# Editing a minibinder against a Pseudomonas cupin protein

The starting design is a 67-residue minibinder with three helices, the first two of which lie against its target, a cupin domain-containing protein from Pseudomonas.

Target sequence: MFPLKLDHDFGELTSYGCVSNLGAALVAGSPEASGKAIFGSPGDPVFVGLFGCTTGKFRVTYPYSEHGTVLRGQATLTDEASGQKVSYGPGDSWFVEAGKVVLWEIDTATFVKQYLAITAVD

Starting design: RRFNTMENMARLAEVFEPSEKEARDEAAAELQALVARFESGEISSAEAEREFEAMLERLREEKRRNQ

Backbone model:
Amino acid sequence: MFPLKLDHDFGELTSYGCVSNLGAALVAGSPEASGKAIFGSPGDPVFVGLFGCTTGKFRVTYPYSEHGTVLRGQATLTDEASGQKVSYGPGDSWFVEAGKVVLWEIDTATFVKQYLAITAVD
Amino acid sequence: RRFNTMENMARLAEVFEPSEKEARDEAAAELQALVARFESGEISSAEAEREFEAMLERLREEKRRNQ
Repeated sequence: MFPLKLDHDFGELTSYGCVSNLGAALVAGSPEASGKAIFGSPGDPVFVGLFGCTTGKFRVTYPYSEHGTVLRGQATLTDEASGQKVSYGPGDSWFVEAGKVVLWEIDTATFVKQYLAITAVD
Repeated sequence: RRFNTMENMARLAEVFEPSEKEARDEAAAELQALVARFESGEISSAEAEREFEAMLERLREEKRRNQ
């Protein structure tokens, strides 16, 4: 069992540099990404991780389905196909289906989410 | 298994010390070039994964030689 509580002390996250290093399309600012694995390895059918990011705006084309929850800060996600735009703060969650294009805006100086990544297997 | 760009960047970042930002960013550029070939259909997911594993091993070897 891997407990993830809102007040969890998750320690230091590994810096990834700018979000463009992750394949995200930079739109505004210089958002710096970071993260940590909680369960699984990259590419596994089930992966659980932490993702940190600083203020900025970037577009993600989802290669997997994601259930995410905000631990710190605030972000605004726009589903670019529908135009649906929702802001999320600590404790708020979303689900994004693989193949969707989402515009991410990190609204606070720092932001941290936990996420579950579901990768389809053939 | 599918080739996962975001989580492979996490694996790549762990090769480098926090002070090695330029080397990390150069390696990230190599990863993005590999991703472009995969997304264009030039290589399969399995080929992309094999090439990425080879990239990681090369970088680990280079780090060992420079110690």

Helix 1 does most of the packing. Its Met6 and Met9 rest on the target's Leu22, and Met9 also reaches the target's Asn21 and joins Ala10 and Ala13 around target Tyr16. The binder's Glu7 and Arg11 lean on a target loop at Pro42. From helix 2, Arg24 hydrogen bonds to the target's Ser15, while Asp25, Ala28 and Gln32 gather around target Asn21.

All structures and outcomes here are computed, and none has been checked by experiment. Every edit is made in the binder, and each variant is compared with the working design, the best one so far.

## Asparagine 4 to arginine, aspartate 25 to tyrosine, alanine 28 to valine

This variant scores below the starting design and cannot be placed reliably on the target. Before the edits, Asn4 grazes the target's Gly43 and Tyr64, Asp25 hydrogen bonds to target Asn21, and Ala28 sits against that same asparagine. Larger side chains may crowd it, but the edits cannot be judged separately.

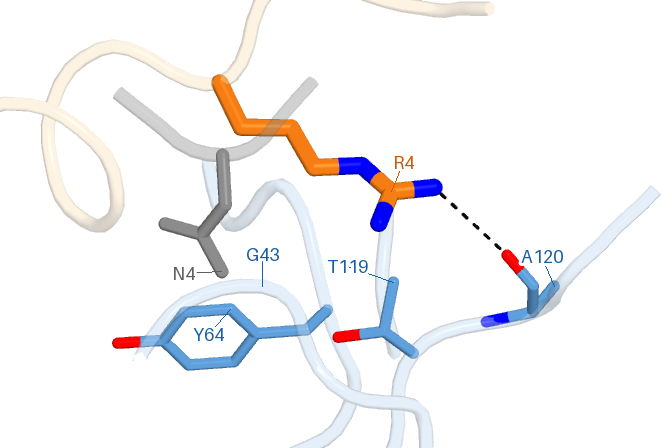
Asparagine 4 to arginine, with the old side chain in gray, the new one in orange, and the target's Gly43, Tyr64, Thr119 and Ala120 in blue. Here and below, any dashes link polar atoms that lie close in one sampled model; some don't hold up in repeat predictions, and the text doesn't count them.

## Glutamate 7 to aspartate, alanine 10 to isoleucine

The pair scores above the starting design and gives the new working design. The shorter Asp7 loses the target's Phe47 but keeps Pro42 and the hydrogen bond to the Gly43 backbone. Where Ala10 reaches only target Tyr16, Ile10 spans Tyr16 and Pro42, plausibly filling a nonpolar gap between the rings, though either edit could be responsible. Elsewhere, the binder's Met6 gains target Tyr64, and Asp25 loses its bond to target Asn21.

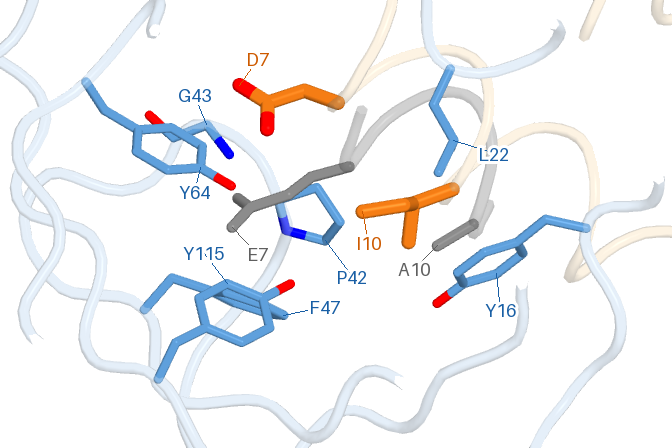
Glutamate 7 to aspartate and alanine 10 to isoleucine, with target residues including Tyr16, Pro42, Gly43 and Phe47.

## Alanine 28 to leucine

With leucine at 28, the variant scores far below the working design. Ala28 only brushes the target's Asn21, which might suggest room to grow, yet the leucine version finds no dependable binding mode. The space is probably too tight for it.

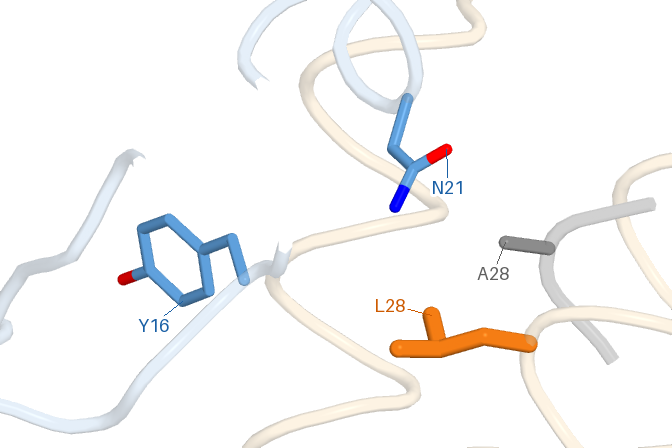
Alanine 28 to leucine, beside the target's Tyr16 and Asn21.

## Alanine 13 to aspartate

Aspartate here scores far below alanine. The methyl group of Ala13 lies against the target's Tyr16, and after the edit the binder's position is uncertain. A carboxylate is larger and costly to strip of water, so it likely suits that aromatic surface poorly.

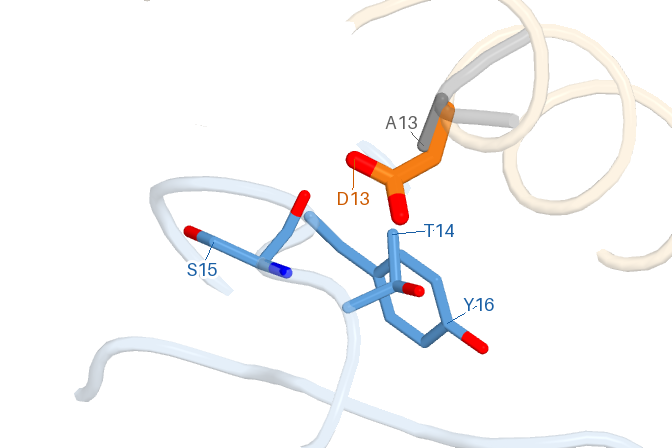
Alanine 13 to aspartate, overlaid on the earlier design's pose, with the target's Thr14, Ser15 and Tyr16.

## Methionine 9 to glutamine

The glutamine variant scores far below the working design, with no trustworthy arrangement of the complex. Met9 nestles among the target's Tyr16, Asn21 and Leu22. Glutamine has a similar length, so the likely trouble is its polar amide in a largely hydrophobic spot.

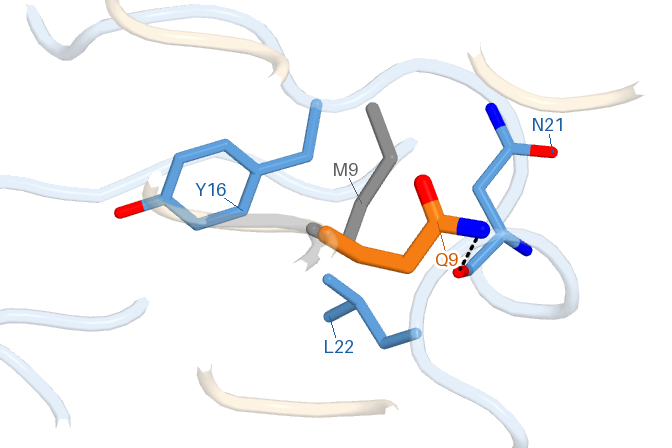
Methionine 9 to glutamine, among the target's Tyr16, Asn21 and Leu22.

## Methionine 6 to arginine, arginine 24 to histidine, alanine 28 to glycine

Together these score far below the working design, and the binder no longer docks convincingly. Arginine brings charge to where Met6 meets the target's Leu22, Pro63 and Tyr64. Histidine lacks the reach of Arg24 toward target Ser15 and Tyr16, and glycine tends to loosen a helix. Any of these could contribute.

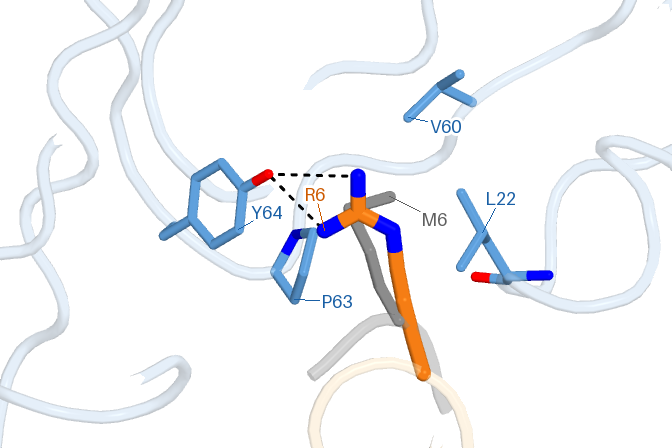
Methionine 6 to arginine, with the target's Leu22, Val60, Pro63 and Tyr64.

## Aspartate 7 to tryptophan, isoleucine 10 to phenylalanine

The doubly aromatic variant scores below the working design, although it touches more of the target. Trp7 spreads from the target's Pro42 onto Gly43, Phe47, Tyr64 and Ala117, and Phe10 adds target Leu22 to Tyr16 and Pro42. The hydrogen bond from Asp7 to the target backbone is gone, however, and the big rings may fit less comfortably than the side chains they replace.

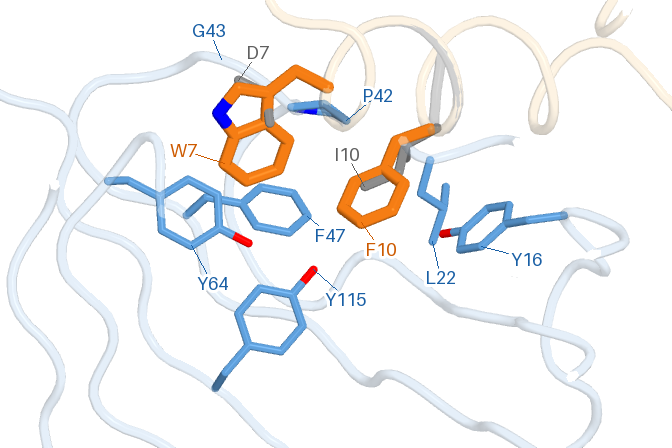
Aspartate 7 to tryptophan and isoleucine 10 to phenylalanine, with target residues including Tyr16, Leu22, Pro42, Phe47 and Tyr64.

## Threonine 5 to leucine

Leucine at 5 scores far above the working design and is carried forward. Thr5 merely skims the target's Asn21, Leu22 and Gly23, whereas Leu5 settles onto Leu22 and Gly23. The gain probably comes from extending the hydrophobic face of helix 1, perhaps helped by leucine's greater liking for helices. Other contacts shift too: Asp7 now rests on target Gly43 and Asp25 regains its bond to target Asn21, while Met6 leaves target Leu22 and Gln32 loses its bond to the Asn21 backbone.

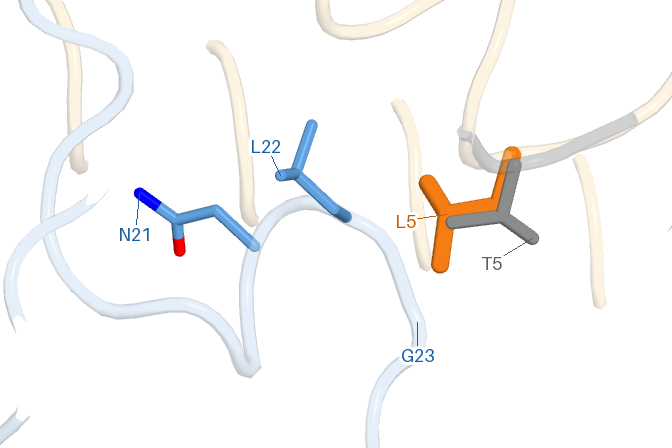
Threonine 5 to leucine, beside the target's Asn21, Leu22 and Gly23.

## Aspartate 7 to tyrosine, arginine 24 to phenylalanine, alanine 48 to leucine

This combination scores far below the working design. Tyr7 keeps the target's Pro42 but loses Gly43, and Phe24 stays on target Tyr16 but cannot hydrogen bond to Ser15. Position 48, in helix 3, makes no lasting contact either way. Leu5 also comes off the target's Leu22 and Gly23, and Met6 off Pro63, suggesting that the start of helix 1 is unseated.

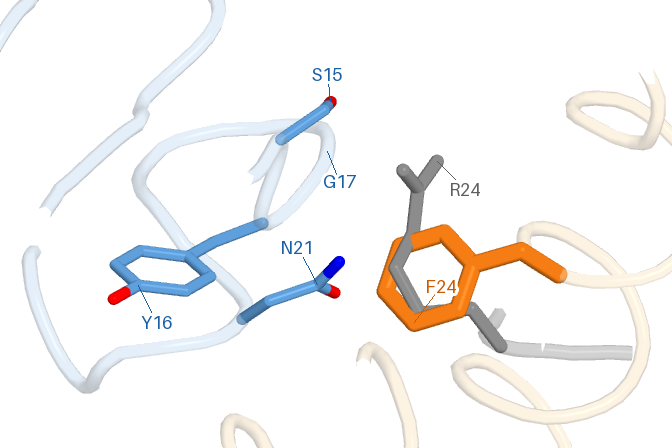
Arginine 24 to phenylalanine, with the target's Ser15, Tyr16, Gly17 and Asn21.

## Alanine 33 to arginine

Arginine at 33 scores about level with alanine and is not kept. Neither side chain engages the target from this spot on helix 2, which probably explains the indifference.

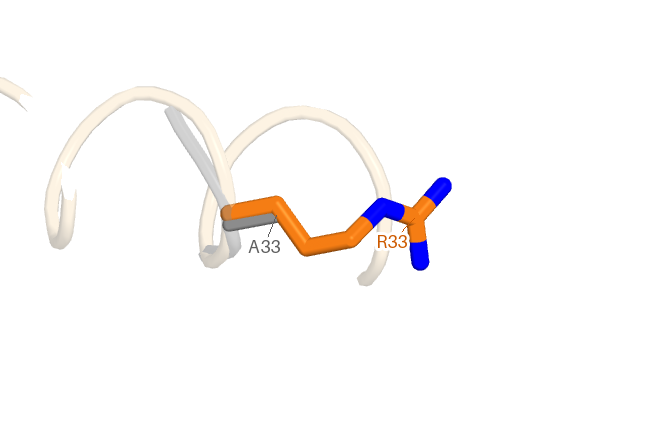
Alanine 33 to arginine, with no target residue near enough to draw.

## Arginine 2 to lysine, arginine 11 to tyrosine, glutamine 32 to arginine

The resulting variant scores below the working design. Tyr11 keeps the contact with target Pro42 and adds a hydrogen bond to its backbone, and Arg32 turns a glancing contact into a bond with target Asn21. Against that, Lys2 gives up the bond from Arg2 to the backbone of target Ala120 and only grazes Val121, while Asp7 slips off target Gly43. The new hydrogen bonds apparently do not repay the losses.

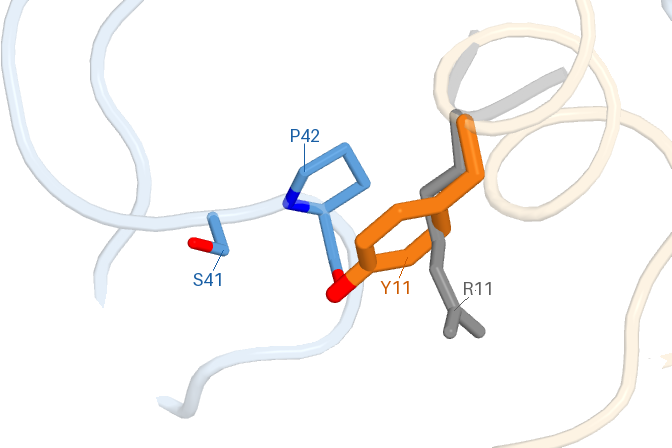
Arginine 11 to tyrosine, beside the target's Ser41 and Pro42.

## Alanine 13 to proline

Proline at 13 scores far below the working design and leaves the complex poorly defined. Lacking a backbone amide hydrogen, it probably distorts helix 1 just where Ala13 meets the target's Tyr16. Taken with the aspartate result, this suggests a need for a small, helix-friendly residue.

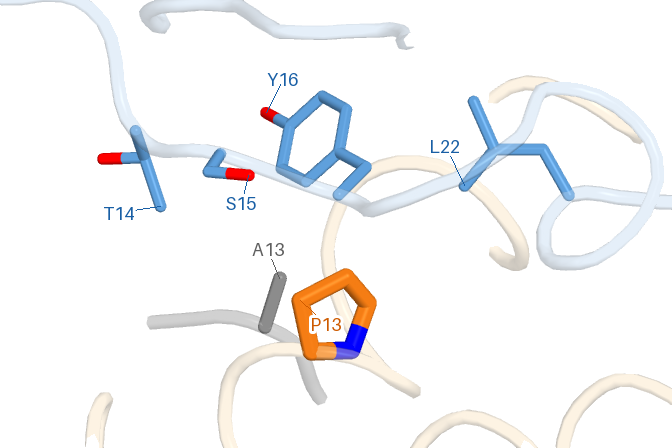
Alanine 13 to proline, with the target's Thr14, Ser15, Tyr16 and Leu22.

## Arginine 24 to methionine

On its own, this edit scores far below the working design. Met24 still lies on the target's Tyr16, but the hydrogen bond to Ser15 disappears, and the binder's Met9 loses its own contact with that tyrosine. Arginine seems to do two jobs, packing with its long stem and bonding with its polar tip. Methionine, like phenylalanine earlier, manages only the packing.

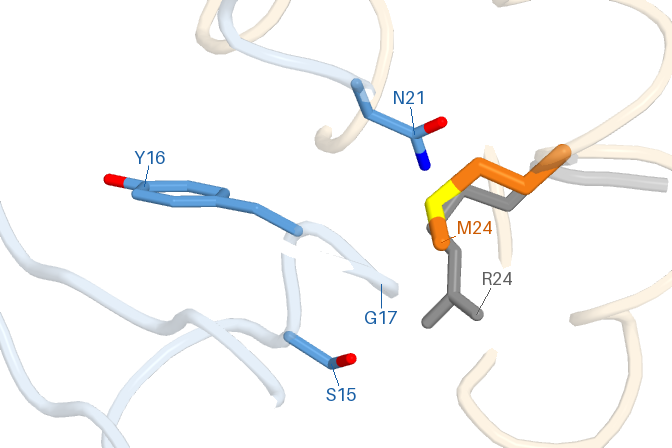
Arginine 24 to methionine, with the target's Ser15, Tyr16, Gly17 and Asn21.

## Glutamate 14 to aspartate

Shortening this side chain leaves the score essentially unchanged, so Glu14 stays. Both acids make only fleeting contact with the target's Thr14, and little seems to depend on their reach.

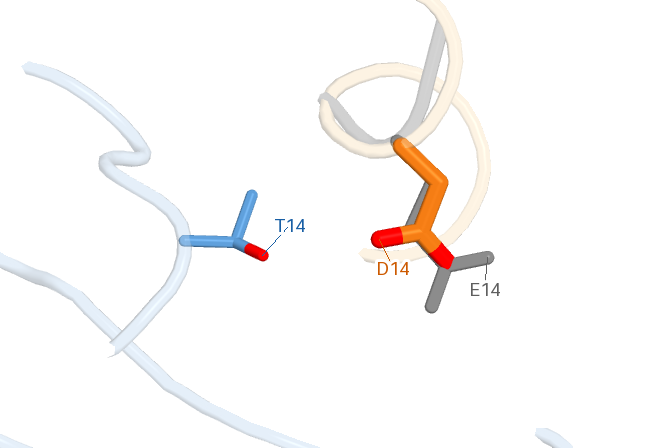
Glutamate 14 to aspartate, beside the target's Thr14.

## Asparagine 8 to serine, methionine 9 to phenylalanine, serine 45 to asparagine

This variant scores above the working design, and all three edits are carried forward. Phe9 takes over methionine's contacts with the target's Tyr16, Asn21 and Leu22, offering a broader, stiffer nonpolar surface. Ile10 now reaches target Leu22, and Arg1 and Arg24 gain hydrogen bonds to the target backbone at Gly43 and Ser15, respectively. Positions 8 and 45 have no persistent target contact, so Phe9 is the likeliest cause, although no variant isolates it.

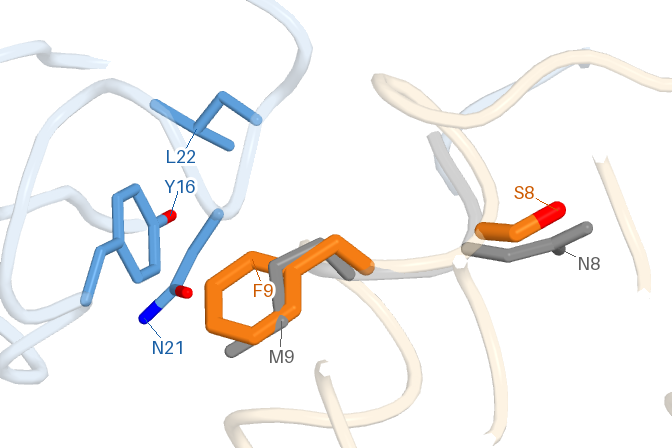
Methionine 9 to phenylalanine and asparagine 8 to serine, with the target's Tyr16, Asn21 and Leu22.

## Leucine 12 to valine

Valine at 12 scores below the working design. Neither residue holds a contact with the target, yet Ile10 loses target Leu22 and Arg24 loses its bond to the backbone of target Ser15. The effect looks indirect, perhaps a change in how the binder's helices support each other.

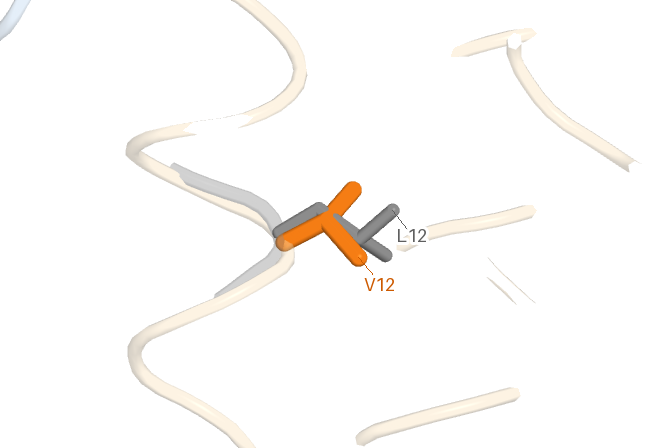
Leucine 12 to valine, with no target residue close enough to show.

## Leucine 12 to valine, alanine 33 to arginine, methionine 55 to phenylalanine

In this company, the valine variant scores about the same as the working design, which is retained. None of these positions engages the target before or after. Phe55 might make up for the smaller valine within the binder, but the contacts do not explain the recovery.

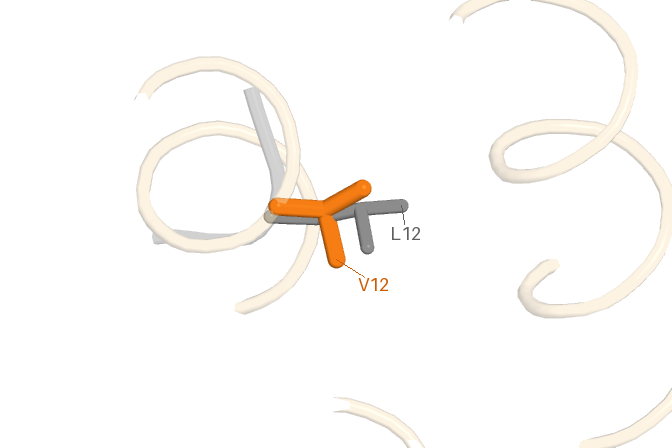
Leucine 12 to valine in the combined variant, with no target residue within drawing range.

## Glutamate 26 to alanine

Alanine at 26 scores on a par with glutamate and is not adopted. This helix 2 position has no stable target contact in either form, so its charge appears dispensable.

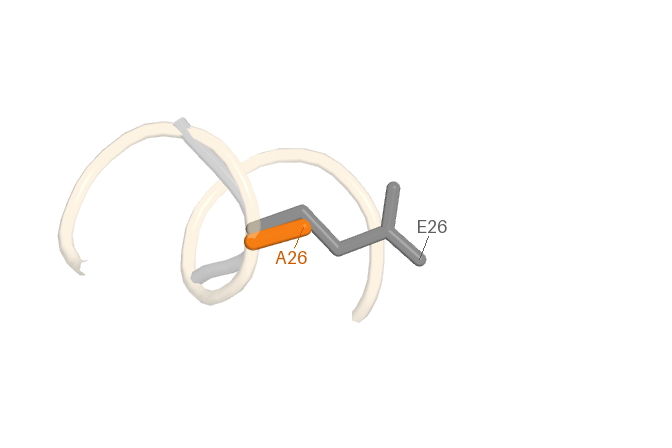
Glutamate 26 to alanine, with no target residue near enough to appear.

## The final design and what the target wants

The best design overall is: RRFNLMDSFIRLAEVFEPSEKEARDEAAAELQALVARFESGEISNAEAEREFEAMLERLREEKRRNQ

It carries threonine 5 to leucine, glutamate 7 to aspartate, asparagine 8 to serine, methionine 9 to phenylalanine, alanine 10 to isoleucine and serine 45 to asparagine. It scores far above the start, and its interface is predicted with confidence.

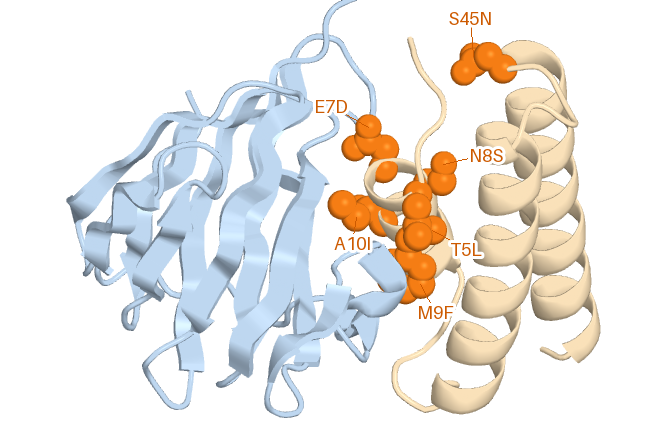
The whole final complex, with the target in pale blue, the binder in pale orange and side chains that differ from the start as orange spheres.

The predictions favor a continuous hydrophobic face on helix 1, laid over the target's Tyr16, Leu22 and Pro42. Leucine at binder position 5, covering target Leu22 and Gly23, is the clearest single gain. Position 9 does well with a large nonpolar side chain, methionine or phenylalanine, and isoleucine at 10 bridges the patch. Along its edge, the binder's Met6 meets target Pro63 and Tyr64, while Arg1, Asp7 and Arg11 hold the target loop at Pro42 and Gly43.

On helix 2, they favor arginine at 24, which both lies on target Tyr16 and hydrogen bonds to Ser15, with the binder's Asp25 bonding to target Asn21 nearby. Alanine is preferred at binder positions 13 and 28, where the target seems to leave little room.

The predictions argue against a polar residue at 9, an acid or proline at 13, bulk at 28 and a purely hydrophobic side chain at 24. Large aromatics at 7 also fare poorly, though they are tried only alongside other edits. Binder positions 14, 26 and 33 tolerate the changes tried, whereas position 12 shows that a residue can matter without a direct hold on the target.